Interviewer: The target is acylphosphatase from Treponema: MRRKRWVLHMRKETSPNTGRKAARAFVEGRVQGVGFRYWTVQVAREFGITGWVRNCPDYSVEIFAEGEGSALYDFFDAVQHTHPRAYISNFTVTAAQYQGLPSFEILF

The starting binder is a nanobody, numbered sequentially: QLQLVESGGGLVQAGGSMRLSCAASGTSSSRRMGWHRQAPGKQRELVAKIIGKFSKEDDSVKGRFTISRDNTKNTVYLQMNSLKVEDTAVYYCAAPGSYGGGEYYWGQGTQVTVSS

Predicted complex (target, then binder):
Amino acid sequence: MRRKRWVLHMRKETSPNTGRKAARAFVEGRVQGVGFRYWTVQVAREFGITGWVRNCPDYSVEIFAEGEGSALYDFFDAVQHTHPRAYISNFTVTAAQYQGLPSFEILF
Amino acid sequence: QLQLVESGGGLVQAGGSMRLSCAASGTSSSRRMGWHRQAPGKQRELVAKIIGKFSKEDDSVKGRFTISRDNTKNTVYLQMNSLKVEDTAVYYCAAPGSYGGGEYYWGQGTQVTVSS
């Protein structure tokens, strides 16, 4: 059930010139101060994802990610489900406009 | 088309170990694969999944089961240690049919029976 909603959201957003997609995730739970942003960078590098991750003032984490559709899906699935120390209480992914960012970075 | 073939199941005493294998062939979404199980009278449930080099085992088997991958053979393994009678089930290998579609390719399943 949860996987279907995720997948449908990401499939609706493609770049006009490469089939690349962009999405934004909002992550709640015990996700700041546990190495979550660094983990997110590692996963992004594995799958060739560009974008950024940042801590938000409300103690949540925001992710913007771009890439090939299957890689983007795998990126969010791994970030959400394979982090060794974070506790994620909510993980919302929405389609976003592709920007063509050159790398994946932590924003402070 | 992706084809998945499980092997390694059988009968084992409680406390024992067993290793399942899932060989994948055909057009491959090789980053994602998982193990599921279905005990008699229960719904099929996720046991472990692997996405590239990142993996997660369900909390019910954490510390006893480990998923791993050999990319050179396009094969995923489930190492099962400290087996319990409650682990008795048909174990299925699964991979997504298409990203975004919600469909899965399933193997035929391999029976694991844990006796006391």

Designer: All structures and binding changes here are computed predictions, not measurements.

Interviewer: Does giving the binder leucine in place of Phe54 and phenylalanine in place of Tyr104 weaken the interaction?

Designer: Yes, it is predicted to weaken greatly, with no reliable pose. In CDR2, Phe54 lies against the target's Trp39, Val43, Glu46, Phe47 and Thr82, a largely hydrophobic patch that leucine may fill poorly. Tyr104 has no lasting contact, making it the less likely cause.

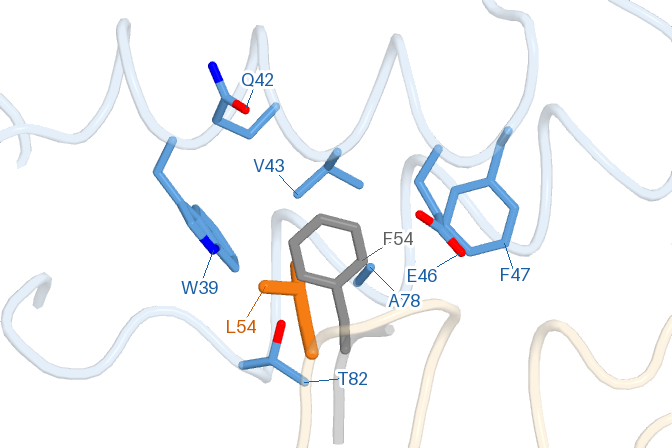
Leucine (orange) in place of Phe54 (gray), with target Trp39, Val43 and Phe47 (blue). Dashes in these pictures mark polar contacts in a single prediction; the discussion ignores those that don't recur across predictions.

Interviewer: What is your verdict on proline in place of Arg32 and aspartate in place of Gly100?

Designer: A major predicted hindrance, leaving no convincing complex. In CDR1, Arg32 forms salt bridges with target Asp74 and Asp77. Proline removes that charge and may distort the loop.

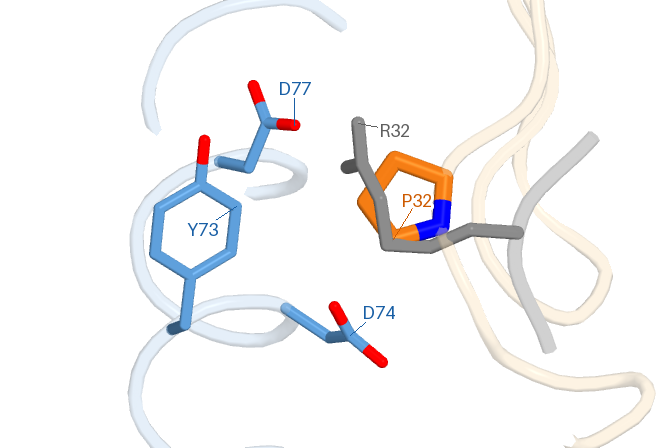
Proline in place of Arg32, with target Tyr73, Asp74 and Asp77.

Interviewer: Can arginine in place of Lys53, again with aspartate in place of Gly100, be regarded as beneficial?

Designer: Yes, modelled binding improves, and both are kept. Arg53 adds a salt bridge to target Glu46, and Asp100 pairs with target Arg3 and Arg11, though binder Tyr99 loses target Asp74. Either charge match could explain the gain, which also points to proline as the previous round's problem.

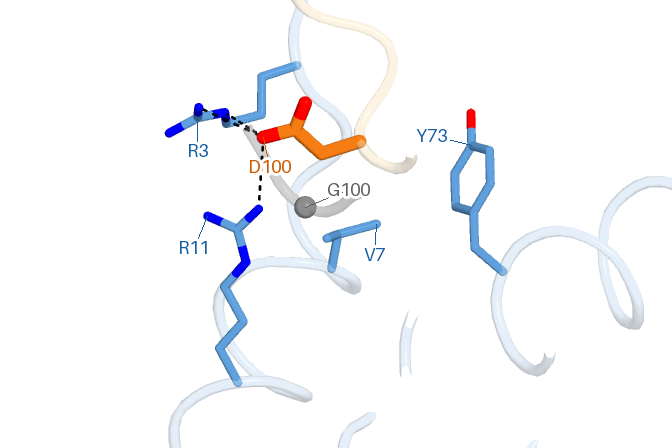
Aspartate in place of Gly100, with target Arg3 and Arg11.

Interviewer: Say whether tyrosine in place of Gly101, with alanine in place of Gly102, hurts or helps.

Designer: It helps in the prediction, and both carry forward. Where glycine only grazed the surface, Tyr101 rests against target Ser70, Tyr73 and Asp74, hydrogen-bonding to that aspartate in a shifted pose. Ala102 has no stable contact, so the new CDR3 ring seems the likelier contributor.

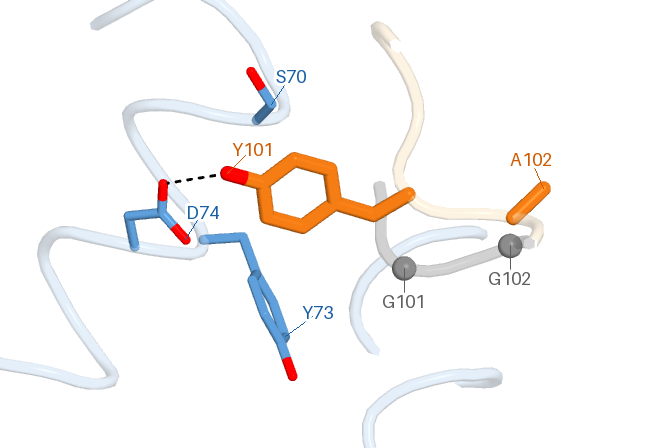
Tyrosine and alanine in place of Gly101 and Gly102, with target Ser70, Tyr73 and Asp74, the old binder overlaid on the new pose.

Interviewer: Can I order tyrosine in place of Arg31, threonine in place of Arg32 and phenylalanine in place of Tyr99 without losing binding?

Designer: No, expect a steep drop, with no dependable pose. Both arginines pair with target Asp74, and Arg32 also with target Asp77. Neutral replacements probably suit this acidic helix less well.

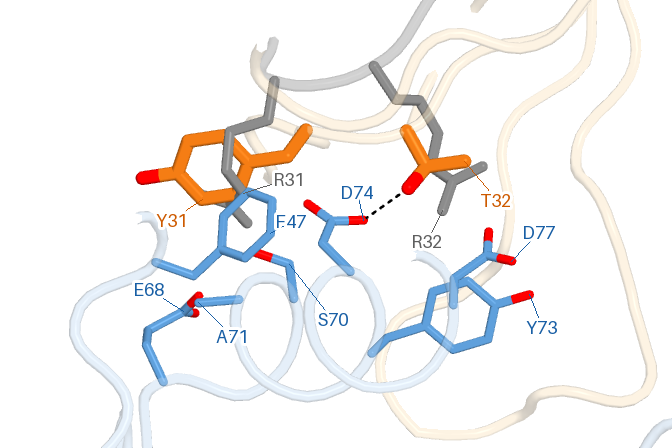
Tyrosine and threonine in place of Arg31 and Arg32, with target Asp74 and Asp77.

Interviewer: Does alanine in place of Gly52, with glutamate in place of Asp100, weaken the interaction?

Designer: Yes, predicted binding falls far below the best design so far. Ala52 gains packing against target Glu46 and Phe47, but Glu100 loses the bridge to target Arg11. The pose moves, and binder Arg31 trades target Asp74 for Glu46. Either small enlargement could be responsible.

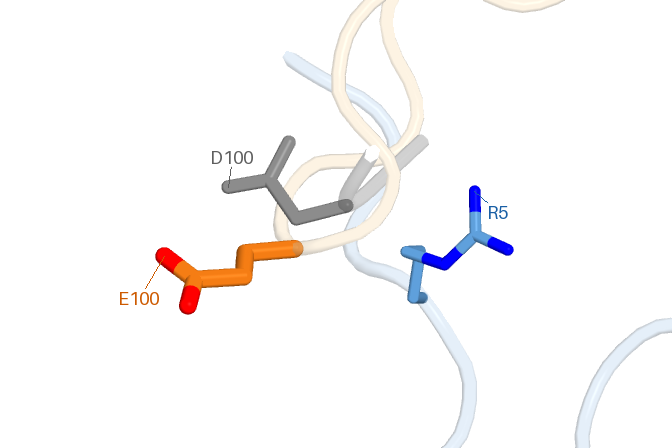
Glutamate in place of Asp100, with target Arg5, the old binder overlaid on the new pose.

Interviewer: Help, hindrance or neither: glycine in place of Ile51, threonine in place of Ser55 and histidine in place of Lys56?

Designer: A large computed hindrance, with no clear placement. Ile51 nestles against target Phe47, Asp74, Asp77 and Ala78, so glycine probably leaves a hollow. The other two positions only brush the target beforehand.

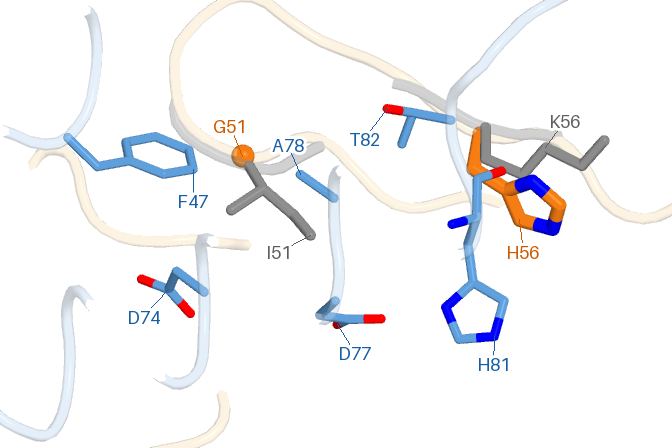
Glycine and histidine in place of Ile51 and Lys56, overlaid on the earlier pose, with target Phe47, Ala78 and His81.

Interviewer: Is tryptophan in place of Arg31, with methionine in place of Arg32, beneficial?

Designer: No, it is predicted to be highly detrimental, and no credible pose emerges. These side chains offer bulk but cannot replace the salt bridges to target Asp74 and Asp77.

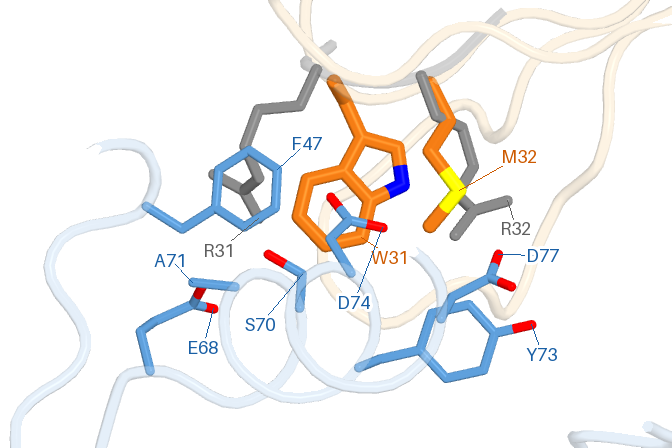
Tryptophan and methionine in place of Arg31 and Arg32, overlaid on the earlier pose, with target Asp74 and Asp77.

Interviewer: Does leucine in place of Lys49, with serine in place of Phe54, hurt or help?

Designer: It hurts modelled binding. Leucine gives up the salt bridge to target Asp77 and the hydrogen bond to target His81. Small, polar serine retains only Thr82 of the target patch, and the binder shifts. Both losses plausibly matter.

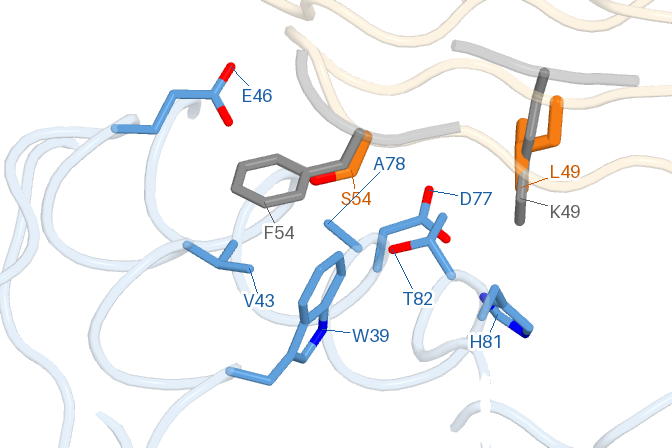
Serine and leucine in place of Phe54 and Lys49, with target Trp39, Asp77, His81 and Thr82.

Interviewer: Can I safely order serine in place of Arg32, lysine in place of Arg53 and glutamate in place of Tyr99?

Designer: Yes, predicted binding holds about steady, though these mutations are not kept. Ser32 hydrogen-bonds to target Asp77, Lys53 still pairs with target Glu46, and Glu99 finds no lasting partner. In a shifted pose, binder Ser30 and the Arg31 backbone hydrogen-bond to target Asp74, perhaps offsetting CDR1's lost salt bridges.

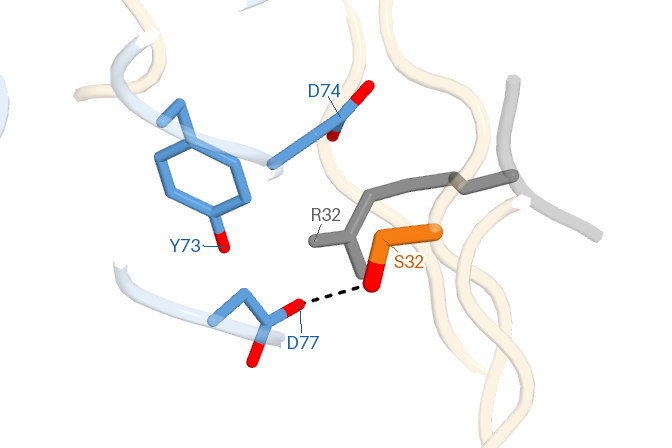
Serine in place of Arg32, with target Tyr73, Asp74 and Asp77.

Interviewer: Do tyrosine in place of Arg32, methionine in place of Phe54 and alanine in place of Lys56 weaken the interaction?

Designer: Yes, severely in the prediction, which settles on no trustworthy pose. Arg32's charge and Phe54's aromatic ring disappear together, so their effects cannot be separated.

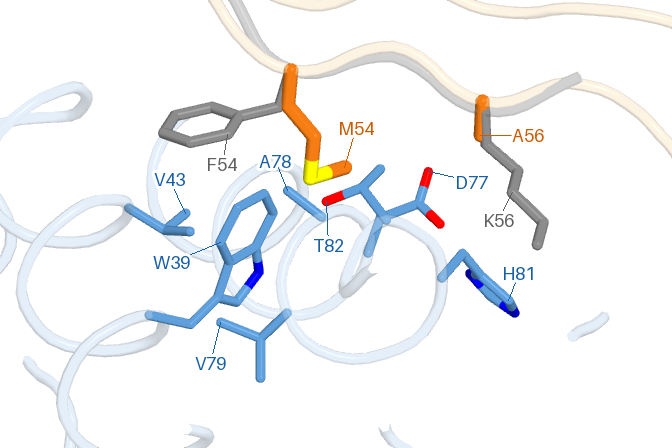
Methionine and alanine in place of Phe54 and Lys56, overlaid on the earlier pose, with target Trp39, Val43 and His81.

Interviewer: Are isoleucine in place of Ser55 and leucines in place of Glu103 and Tyr104 beneficial?

Designer: Yes, computed binding improves, and all three join the best design so far. Their own contacts don't explain it: Ile55 still only skims target Thr82, and neither leucine engages steadily. The pose changes, however, with the binder's Ser29 backbone hydrogen-bonding to target Ser70. Binder Ser30 and the Arg31 backbone gain hydrogen bonds to target Asp74, while binder Tyr101 loses its own.

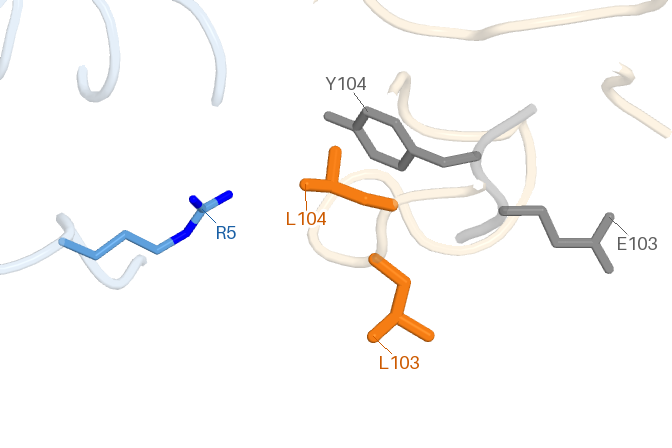
Leucines in place of Glu103 and Tyr104, with target Arg5.

Interviewer: Say whether tyrosine in place of Arg32, with isoleucine in place of Tyr101, hurts or helps.

Designer: It hurts predicted binding badly, leaving the pose uncertain. Tyr101 now hydrogen-bonds to target Lys21 and lies along target Gly69, Ser70 and Tyr73. Isoleucine lacks both ring and hydroxyl, and Arg32's charge goes too.

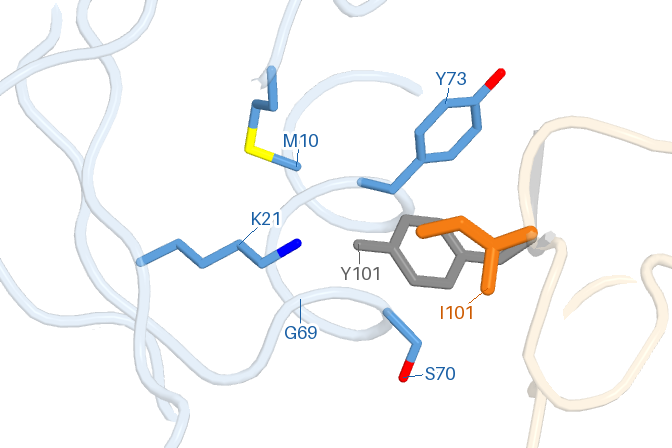
Isoleucine in place of Tyr101, overlaid on the earlier pose, with target Lys21, Ser70 and Tyr73.

Interviewer: Can I order phenylalanine in place of Arg53, glutamine in place of Tyr101 and tyrosine in place of Leu104 without worry?

Designer: No, binding is expected to fall sharply, with no well-defined complex. Phenylalanine cannot form a salt bridge with target Glu46, and glutamine lacks tyrosine's broad packing face. The reversion at 104 may also contribute.

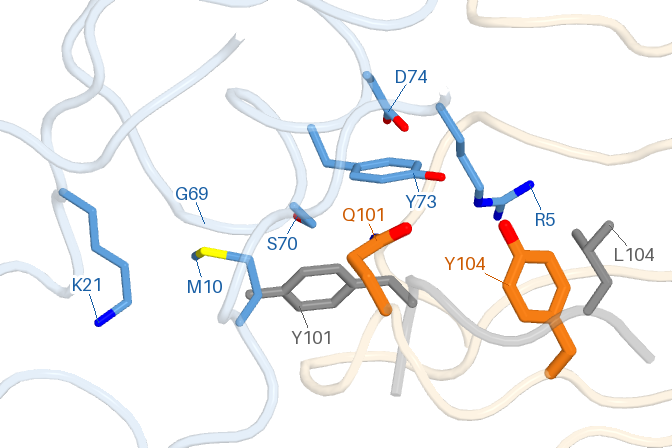
Glutamine and tyrosine in place of Tyr101 and Leu104, with target Arg5, Lys21 and Tyr73.

Interviewer: Does asparagine in place of Tyr101, with tryptophan in place of Ala102, weaken the interaction?

Designer: Yes, the modelled interaction is much weaker. Asn101 hydrogen-bonds to target Ser70 and Asp74, and Trp102 reaches target Arg11, but both positions leave target Tyr73. The binder moves and CDR1's recently gained hydrogen bonds vanish, apparently outweighing the new contacts.

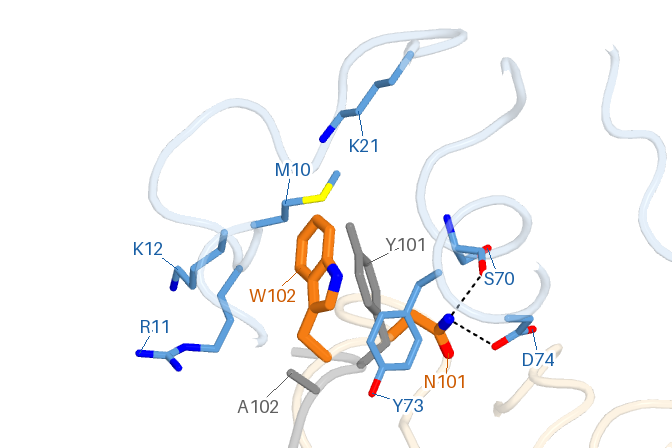
Asparagine and tryptophan in place of Tyr101 and Ala102, with target Arg11, Ser70, Tyr73 and Asp74.

Interviewer: Your verdict on tyrosine in place of Phe54, threonine in place of Asp58 and aspartate in place of Tyr101?

Designer: A serious predicted hindrance. Tyr54 preserves the packing and adds a hydrogen bond to target Glu46, while position 58 stays unengaged. Asp101 holds none of tyrosine's contacts in the altered pose, making it the likeliest cause, perhaps because its charge clashes with the acidic helix.

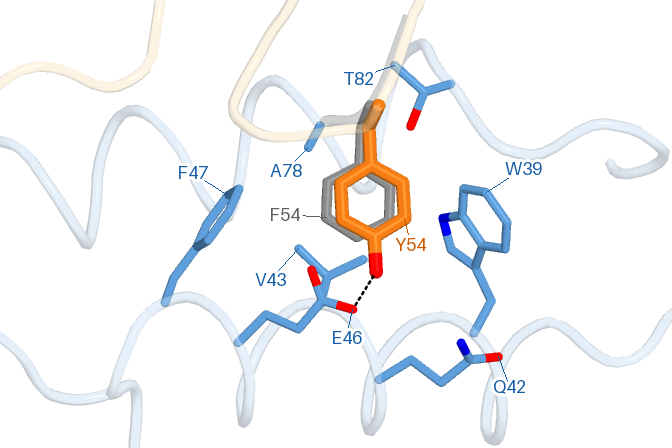
Tyrosine in place of Phe54, with target Trp39, Glu46 and Phe47.

Interviewer: Can methionine in place of Ser29, with leucine in place of Arg32, be considered beneficial?

Designer: No, it is computed to be very detrimental, without a reliable docking position. Ser29 holds target Ser70 through its backbone, which methionine could in principle preserve. Leucine facing target Asp74 and Asp77 seems the greater mismatch.

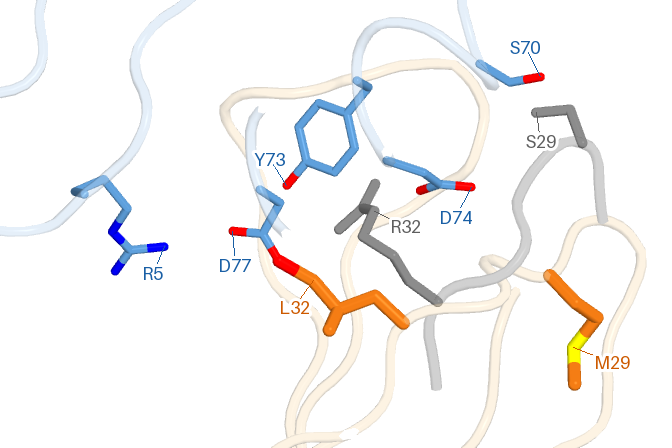
Leucine and methionine in place of Arg32 and Ser29, with target Ser70, Asp74 and Asp77.

Interviewer: Do lysine in place of Arg31, leucine in place of Phe54 and glycine in place of Asp58 hurt or help?

Designer: They hurt predicted binding. Lys31 keeps arginine's contacts, and position 58 still has no steady partner. Leu54 retains target Trp39, Val43 and Thr82 but loses Glu46 and Phe47, suggesting it is too small to span the patch.

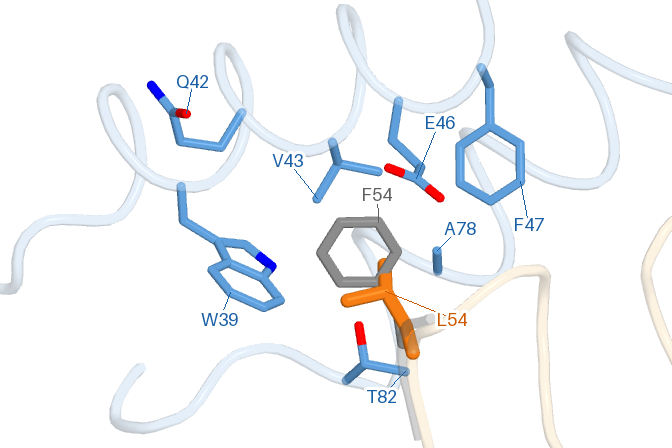
Leucine in place of Phe54, with target Trp39, Val43, Glu46 and Phe47.

Interviewer: Which design comes out best overall?

Designer: The one from round twelve, carrying Arg53, Ile55, Asp100, Tyr101, Ala102, Leu103 and Leu104. Its predicted binding is far better than the start's, with moderate confidence in the interface: QLQLVESGGGLVQAGGSMRLSCAASGTSSSRRMGWHRQAPGKQRELVAKIIGRFIKEDDSVKGRFTISRDNTKNTVYLQMNSLKVEDTAVYYCAAPGSYDYALLYWGQGTQVTVSS

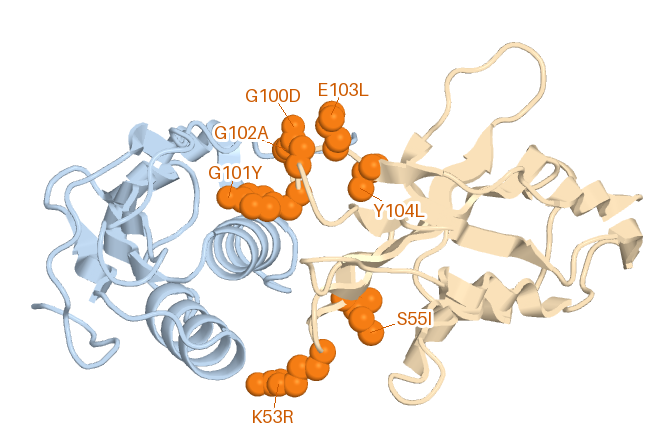
The final complex, with the target pale blue, the binder pale orange and side chains that differ from the start as orange spheres.

Interviewer: What does this target want from a binder?

Designer: The predictions favor positive charges facing its acidic helices: binder Arg32 and Lys49 at the target's Asp74 and Asp77 patch, and arginine or perhaps lysine at 53 for target Glu46. Binder residues 29 to 31 add hydrogen bonds, largely through their backbone.

They also favor close packing, with binder Ile51 against target Phe47 and Ala78, an aromatic ring at 54 across target Trp39, Val43 and Phe47, and tyrosine at 101 beside target Tyr73.

They argue against shrinking 51, 54 or 101, or putting hydrophobic residues at 32, where serine is tolerated in one combination. Since every round combines mutations, each of these preferences remains an inference.